# Side-chain recognition between an antibody Fv and RP866

The target was nucleoid-associated protein RP866 from *Rickettsia prowazekii*.

Target sequence: MVNFNQFLKQAQSMQKKMQEAQEQMANTRYTGKAGGMLVEIIITGKGEVEKISIDESLLKTEEKEMLEDLIKVAFNDAKQKCDEDSQNSLSGALNGMSLPPGFKIPF

Starting Fv, numbered sequentially along each chain: VH: QVQLVQSGAEVKKPGSSVKVSCKASGGTFRYTRYHWVRQAPGQGLEWMGGIIPITDTADYNQRFKGRVTITADESTSTAYMELSSLRSEDTAVYYCAREPDYYDPVGGILYWGQGTLVTVSS VL: DIVMTQTPLSLSVTPGQPASISCRSSQSLLSDFGLVRLHWYLQKPGQSPQLLIYFASNRASGVPDRFSGSGSGTDFTLKISRVEAEDVGVYYCMQELQRPSTFGQGTKLEIK

Backbone model:
Amino acid sequence: MVNFNQFLKQAQSMQKKMQEAQEQMANTRYTGKAGGMLVEIIITGKGEVEKISIDESLLKTEEKEMLEDLIKVAFNDAKQKCDEDSQNSLSGALNGMSLPPGFKIPF
Amino acid sequence: QVQLVQSGAEVKKPGSSVKVSCKASGGTFRYTRYHWVRQAPGQGLEWMGGIIPITDTADYNQRFKGRVTITADESTSTAYMELSSLRSEDTAVYYCAREPDYYDPVGGILYWGQGTLVTVSS
Amino acid sequence: DIVMTQTPLSLSVTPGQPASISCRSSQSLLSDFGLVRLHWYLQKPGQSPQLLIYFASNRASGVPDRFSGSGSGTDFTLKISRVEAEDVGVYYCMQELQRPSTFGQGTKLEIK
């Protein structure tokens, strides 16, 4: 049976590292683009849209569908970067955690 | 895939004009930026200007001071560069080039034509 | 206009050895949207230029992983971890933050 106090200390350390990673993500910005900068979007690590830039040539009725598509492309570009960074931050926060042999997480 | 095919080599006299064509195939013509870049013999690359067809306007390197005109014809998916008042120092290879499609997160100039040699002989 | 300065202008490398090319801009290439508007191109002998690195550090499709880009602000570096014979040609950095877009002078890479 592994030492329960060592498990609690490791669990508390992991929780602190995950909270720190989430806070850093919230202060990080991710930029997506579409159409050679016809549309650019900045999102935060919380997924909030901070800034949108749209080229005026797209502000015509006949360009409505293309504008909608370019917005989706730019946002998804930013979101992909955010998701990749989130995975790396989580992996980094969990790195170095070790459990005694035979230990099982109680939950 | 995307291809850019330029018009053939030209020999011109000083003071004349040249118009180089760039036929695009594949991808989306209207929503991508086309660039014109030249390279004098033994020299580096020089950006001349560019256009995104939807904007109906072109950007120019002021170094050419109104001698260059860049246009795009959506009906033929063809970009054009015209250089007027030719001088011997305008002898160069002229490249047409294109940015990625609008959905592609890649930046910079991705697709390049084969180049068009323009020789201005005195 | 933003001036792009490359060093060295010529580089002779033994196959298998690393190479490093520096590019300096006269002002920051960071856009208002947080993109570093700096790209690297290779022009092989008798060919059109080809994109190697976009936004300072991202490899274009099909570019071997021995190529890497780094830097921010005004100082940028292209590295080739192990030079191969097919890497010969002229390397250019280019900024697209401001019009006119501008290229560095080029760095000619040769094999010893």

All structures and outcomes here were predicted by computation, and none was tested experimentally.

## 1. Heavy-chain Y102W

Heavy-chain Tyr102, in CDR-H3, lay against target Met66, Leu70 and Val73, hydrogen-bonded to Asp69 and shared a backbone hydrogen bond with Gly35. The binder bearing Y102W was predicted to stick far less well than the starting design, which remained the incumbent, or best design so far.

The variant could not be placed reliably on the target. Tryptophan is bulkier and lacks tyrosine's hydroxyl, so it may have both crowded the helix and given up the bond to Asp69.

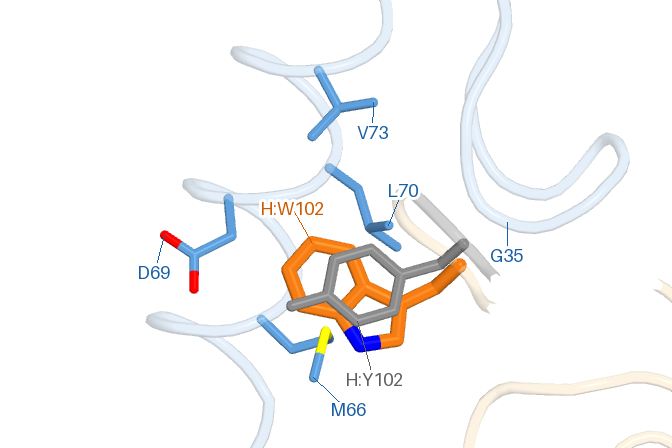
Heavy-chain Y102W, with the old side chain in gray, the new one in orange and target Gly35, Met66, Asp69, Leu70 and Val73 in blue. In every panel, a dashed line is a polar contact in that particular model; the discussion ignores those that don't recur across predictions.

## 2. Light-chain R37I

Light-chain Arg37, in CDR-L1, rested on target Met37. With R37I, the design ranked below the incumbent in predicted binding and was set aside.

Its position on the target was uncertain. A short, branched isoleucine may have lacked the reach of arginine, and it offered no positive charge to nearby target Glu40.

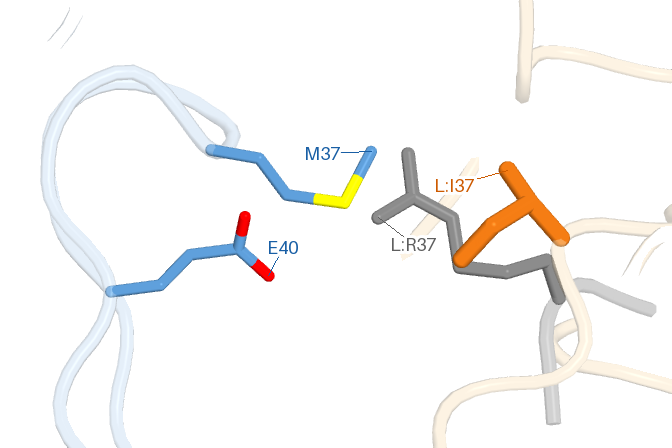
Light-chain R37I with target Met37 and Glu40.

## 3. Heavy-chain T55K

Heavy-chain Thr55, in CDR-H2, only grazed target Asp55 and Ser57. The computed verdict on T55K was that it stabilized binding, and the variant became the incumbent.

Lys55 formed a salt bridge with target Asp55. Its long, positively charged side chain probably spanned a gap to this acidic loop residue that threonine could not close.

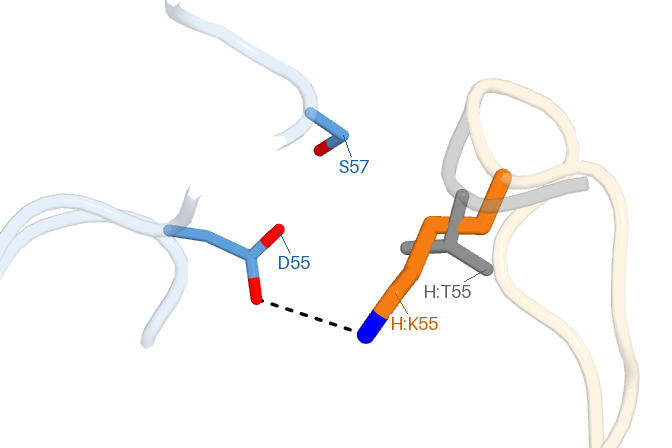
Heavy-chain T55K with target Asp55 and Ser57.

## 4. Heavy-chain D104A

Heavy-chain Asp104, in CDR-H3, was linked to target Lys33 by a hydrogen bond involving the backbone. For binding, D104A was predicted to be detrimental, and it was not kept.

Alanine scarcely reached Lys33, and neighboring heavy-chain Tyr103 lost its contact with target Val73. The aspartate may have both complemented the lysine's charge and held the loop in shape.

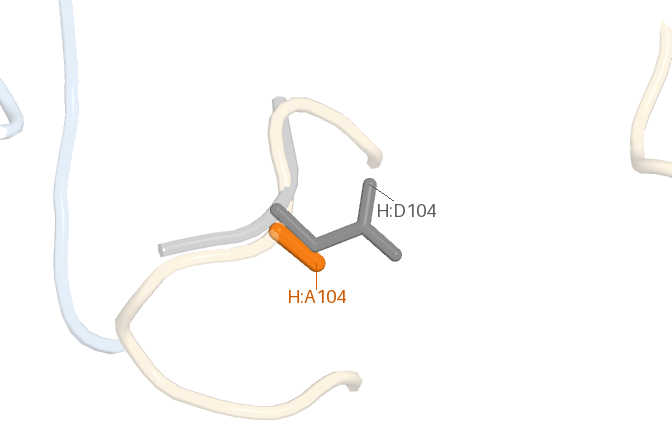
Heavy-chain D104A, with no target residue near enough to be drawn.

## 5. Heavy-chain I54L

Heavy-chain Ile54, in CDR-H2, sat against target Ser57 and Glu63. Predicted affinity after I54L stood above that of the incumbent, and the edit was carried forward with T55K.

Leucine kept both partners and also reached target Leu38 and Leu58. It branches farther from the backbone than isoleucine, which plausibly suited this hydrophobic patch. Elsewhere, heavy-chain Tyr102 settled against target Asp69, while heavy-chain Tyr31 left target Leu38, and light-chain Leu35 and Phe55 left target Met37.

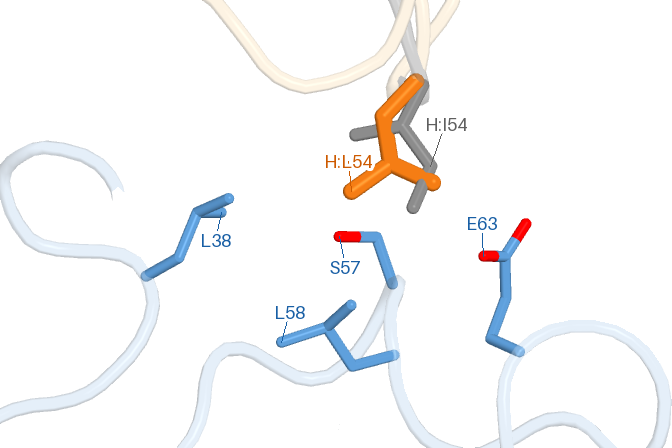
Heavy-chain I54L with target Leu38, Ser57, Leu58 and Glu63.

## 6. Light-chain F33L

Light-chain Phe33, in CDR-L1, covered the target's strands at Thr31, Glu40, Ile41, Ile42, Lys51, Ile52 and Ser53, with a backbone hydrogen bond to Thr31. The binder bearing F33L was expected to hold the target far more weakly than the incumbent and was dropped.

Leucine preserved the hydrogen bond but packed against only Glu40, Ile42 and Lys51. Hydrophobicity alone was apparently no substitute for a broad, flat ring.

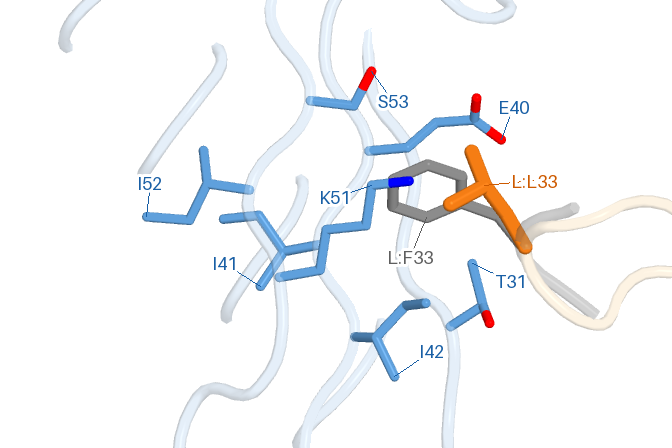
Light-chain F33L with target Thr31, Glu40, Ile41, Ile42, Lys51, Ile52 and Ser53.

## 7. Heavy-chain Y103A

Heavy-chain Tyr103, in CDR-H3, leaned on target Val73. With Y103A, the design ranked about level with the incumbent in predicted binding, and tyrosine was retained.

Alanine still touched Val73, although heavy-chain Tyr102 no longer did. The ring at position 103 therefore seemed to contribute little.

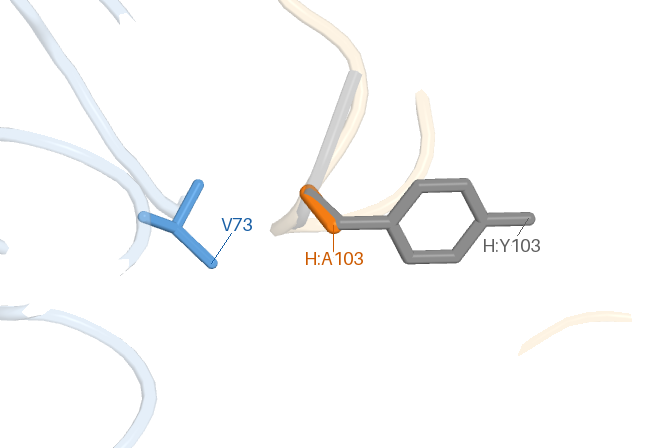
Heavy-chain Y103A with target Val73.

## 8. Light-chain D32Y

Light-chain Asp32, in CDR-L1, made only glancing contact with target Ile42 and Lys51. D32Y was computed to be strongly destabilizing for binding, and the incumbent stood.

Tyrosine lay against Lys51, but light-chain Phe33 lost its packing with target Thr31, as did heavy-chain Leu54 with target Leu38. The edit removed a negative charge near a lysine, and its bulk may have disturbed the adjacent phenylalanine.

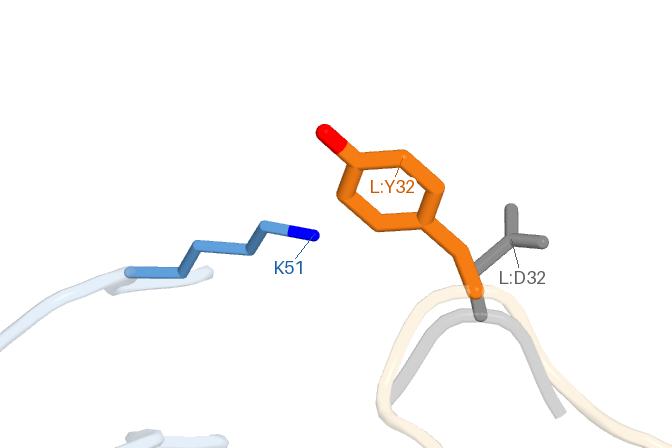
Light-chain D32Y with target Lys51.

## 9. Light-chain F33G

F33G removed the ring of light-chain Phe33, which spanned the target's strands around Thr31, Ile42 and Lys51. The edit was predicted to be detrimental to binding and was not adopted.

Glycine held only backbone hydrogen bonds to target Thr31. Heavy-chain Tyr102 lost its hydrogen bond and packing with target Asp69, while heavy-chain Lys55 gained packing with target Asp55. Loss of the ring was the likely cost, though the contacts did not clearly explain why glycine's penalty was milder than leucine's.

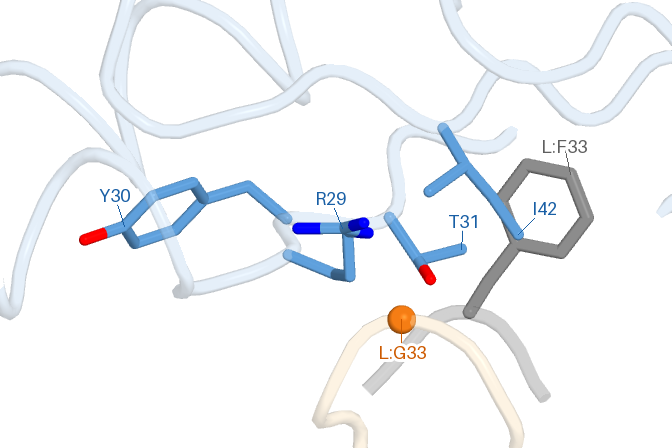
Light-chain F33G, with the old binder superposed on the new pose, beside target Arg29, Tyr30, Thr31 and Ile42.

## 10. Light-chain R99V

Light-chain Arg99, in CDR-L3, just brushed target Met37. Modelled affinity after R99V stood roughly level with that of the incumbent, which was kept.

Valine made no lasting contact with the target, and heavy-chain Tyr102 lost its packing against target Asp69. Position 99 was probably too peripheral for the exchange to matter.

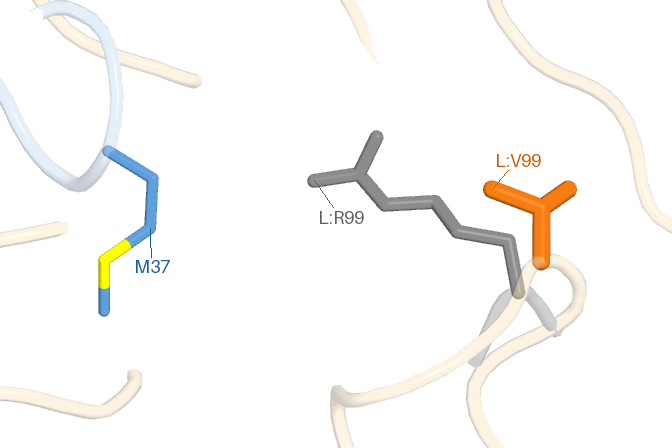
Light-chain R99V with target Met37.

## 11. Light-chain F55V

Light-chain Phe55, in CDR-L2, lay along target Lys33. The binder bearing F55V was predicted to stick less well than the incumbent and went no further.

Valine found no steady partner on the target. It was presumably too short to meet the lysine as the ring had.

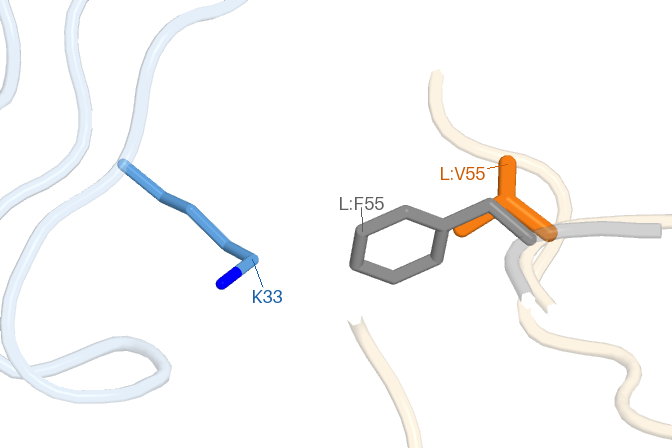
Light-chain F55V with target Lys33.

## 12. Heavy-chain E99Y

Heavy-chain Glu99, in CDR-H3, was only just within reach of target Gly36. With E99Y, the design fell below the incumbent in predicted binding and was discarded.

Tyrosine pressed against Gly36, and light-chain Leu35 and Phe55 regained contact with target Met37. These gains did not explain the result. The glutamate may have supported the binder's own loop conformation.

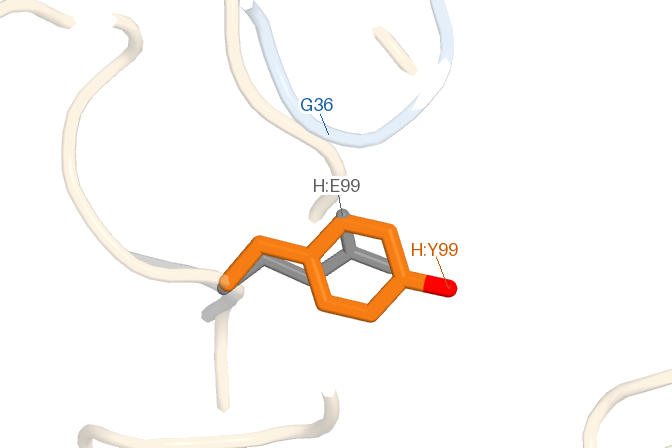
Heavy-chain E99Y with target Gly36.

## 13. Heavy-chain Y31D

Heavy-chain Tyr31, in CDR-H1, hydrogen-bonded to target Glu63 and rested on Glu63 and Met66. The prediction for Y31D was a large destabilization of binding, so tyrosine stayed.

No dependable arrangement of the complex emerged. Aspartate removed the ring and would have brought a negative charge close to Glu63, probably replacing a hydrogen bond with repulsion.

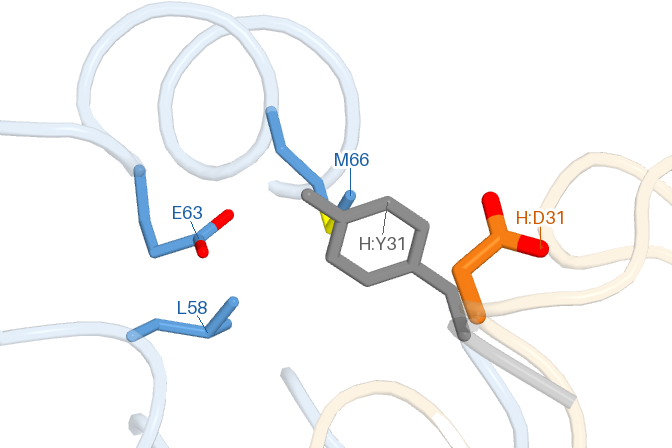
Heavy-chain Y31D with target Leu58, Glu63 and Met66.

## 14. Heavy-chain P105H

Heavy-chain Pro105, in CDR-H3, lightly touched target Lys33 and Asp77. For binding, P105H was computed to be detrimental, and the incumbent was unchanged.

Histidine packed against Asp77 and hydrogen-bonded to it. Light-chain Leu35 and Phe55 returned to target Met37, while heavy-chain Tyr102 lost its packing with target Asp69. Proline's restraint on the loop may have been worth more than the added contacts.

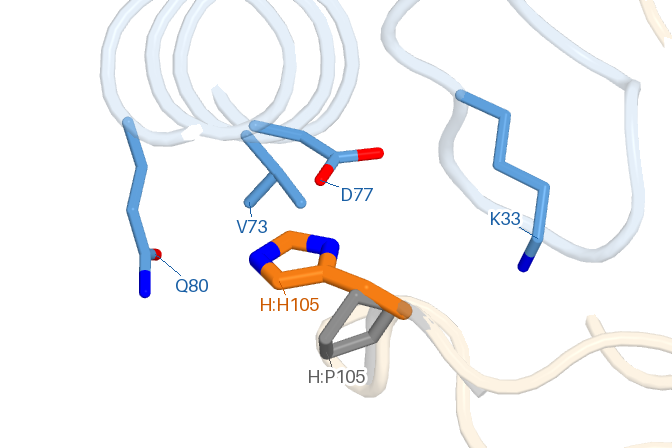
Heavy-chain P105H with target Lys33, Val73, Asp77 and Gln80.

## 15. Heavy-chain G107D

Heavy-chain Gly107, in CDR-H3, had only marginal contact with target Lys33. Predicted affinity after G107D exceeded that of the incumbent, and the edit joined T55K and I54L.

Asp107 lay against Lys33 and formed a salt bridge with it, while light-chain Phe55 lost its packing there. The charge pair apparently outweighed that loss.

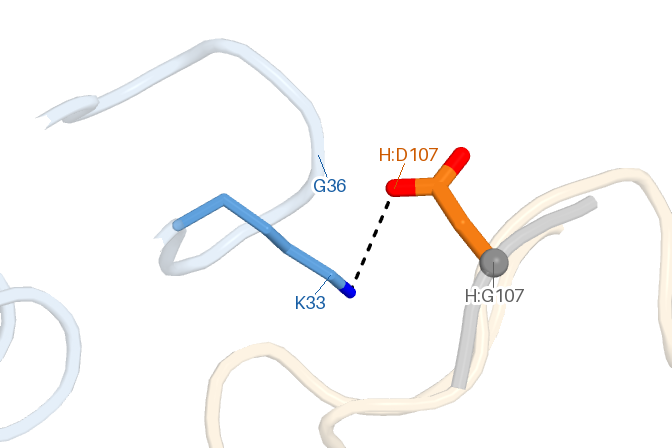
Heavy-chain G107D with target Lys33 and Gly36.

## 16. Light-chain F33Y

F33Y added a hydroxyl to light-chain Phe33, which still covered target Thr31, Glu40 to Ile42 and Lys51 to Ser53. The binder bearing this edit was expected to stick less well than the incumbent and was not kept.

Tyrosine retained the backbone hydrogen bond to Thr31 but lost packing with Thr31, Ile41 and Ile52. The hydroxyl probably kept the ring from seating as closely.

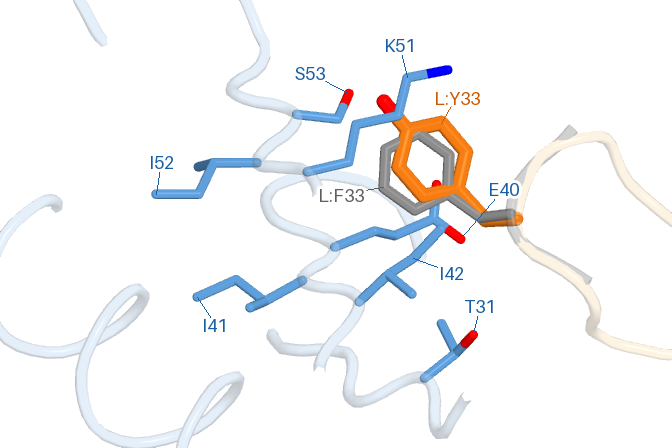
Light-chain F33Y with target Thr31, Glu40, Ile41, Ile42, Lys51, Ile52 and Ser53.

## The best design and what the target favored

The best design carried heavy-chain I54L, T55K and G107D. It ranked far above the start in predicted binding, and its interface was modelled with confidence.

Final sequence: VH: QVQLVQSGAEVKKPGSSVKVSCKASGGTFRYTRYHWVRQAPGQGLEWMGGIIPLKDTADYNQRFKGRVTITADESTSTAYMELSSLRSEDTAVYYCAREPDYYDPVDGILYWGQGTLVTVSS VL: DIVMTQTPLSLSVTPGQPASISCRSSQSLLSDFGLVRLHWYLQKPGQSPQLLIYFASNRASGVPDRFSGSGSGTDFTLKISRVEAEDVGVYYCMQELQRPSTFGQGTKLEIK

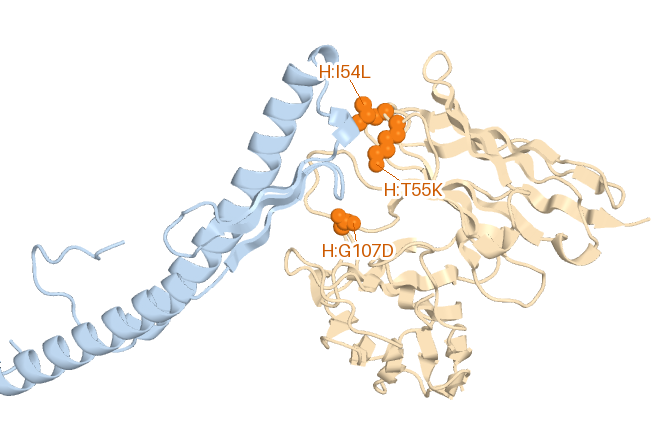
The final complex, with the target in pale blue, the binder in pale orange and side chains that differ from the start as orange spheres.

The predictions favored three aromatic anchors: light-chain Phe33 on the target's strands, heavy-chain Tyr31 at target Glu63 and Met66, and heavy-chain Tyr102 at target Met66, Asp69 and Leu70. Every replacement tried at these positions lowered predicted binding, even when it was another aromatic residue. At heavy-chain position 54, near target Leu58, leucine was preferred to isoleucine.

Around the anchors, the predictions favored complementary charge: heavy-chain Lys55 for target Asp55, heavy-chain Asp104 and Asp107 near target Lys33, and light-chain Asp32 near target Lys51. In the final model, light-chain Arg37 also paired with target Glu40, and heavy-chain Arg30, which was never varied, with target Glu63.

Heavy-chain position 103 and light-chain position 99 tolerated the smaller residues tried. The predictions argued against an acidic side chain facing target Glu63, and against short, branched ones at light-chain positions 37 and 55. They also disfavored the aromatic rings tried in place of light-chain Asp32, heavy-chain Glu99 and heavy-chain Pro105, each of which gained local contact while weakening predicted binding.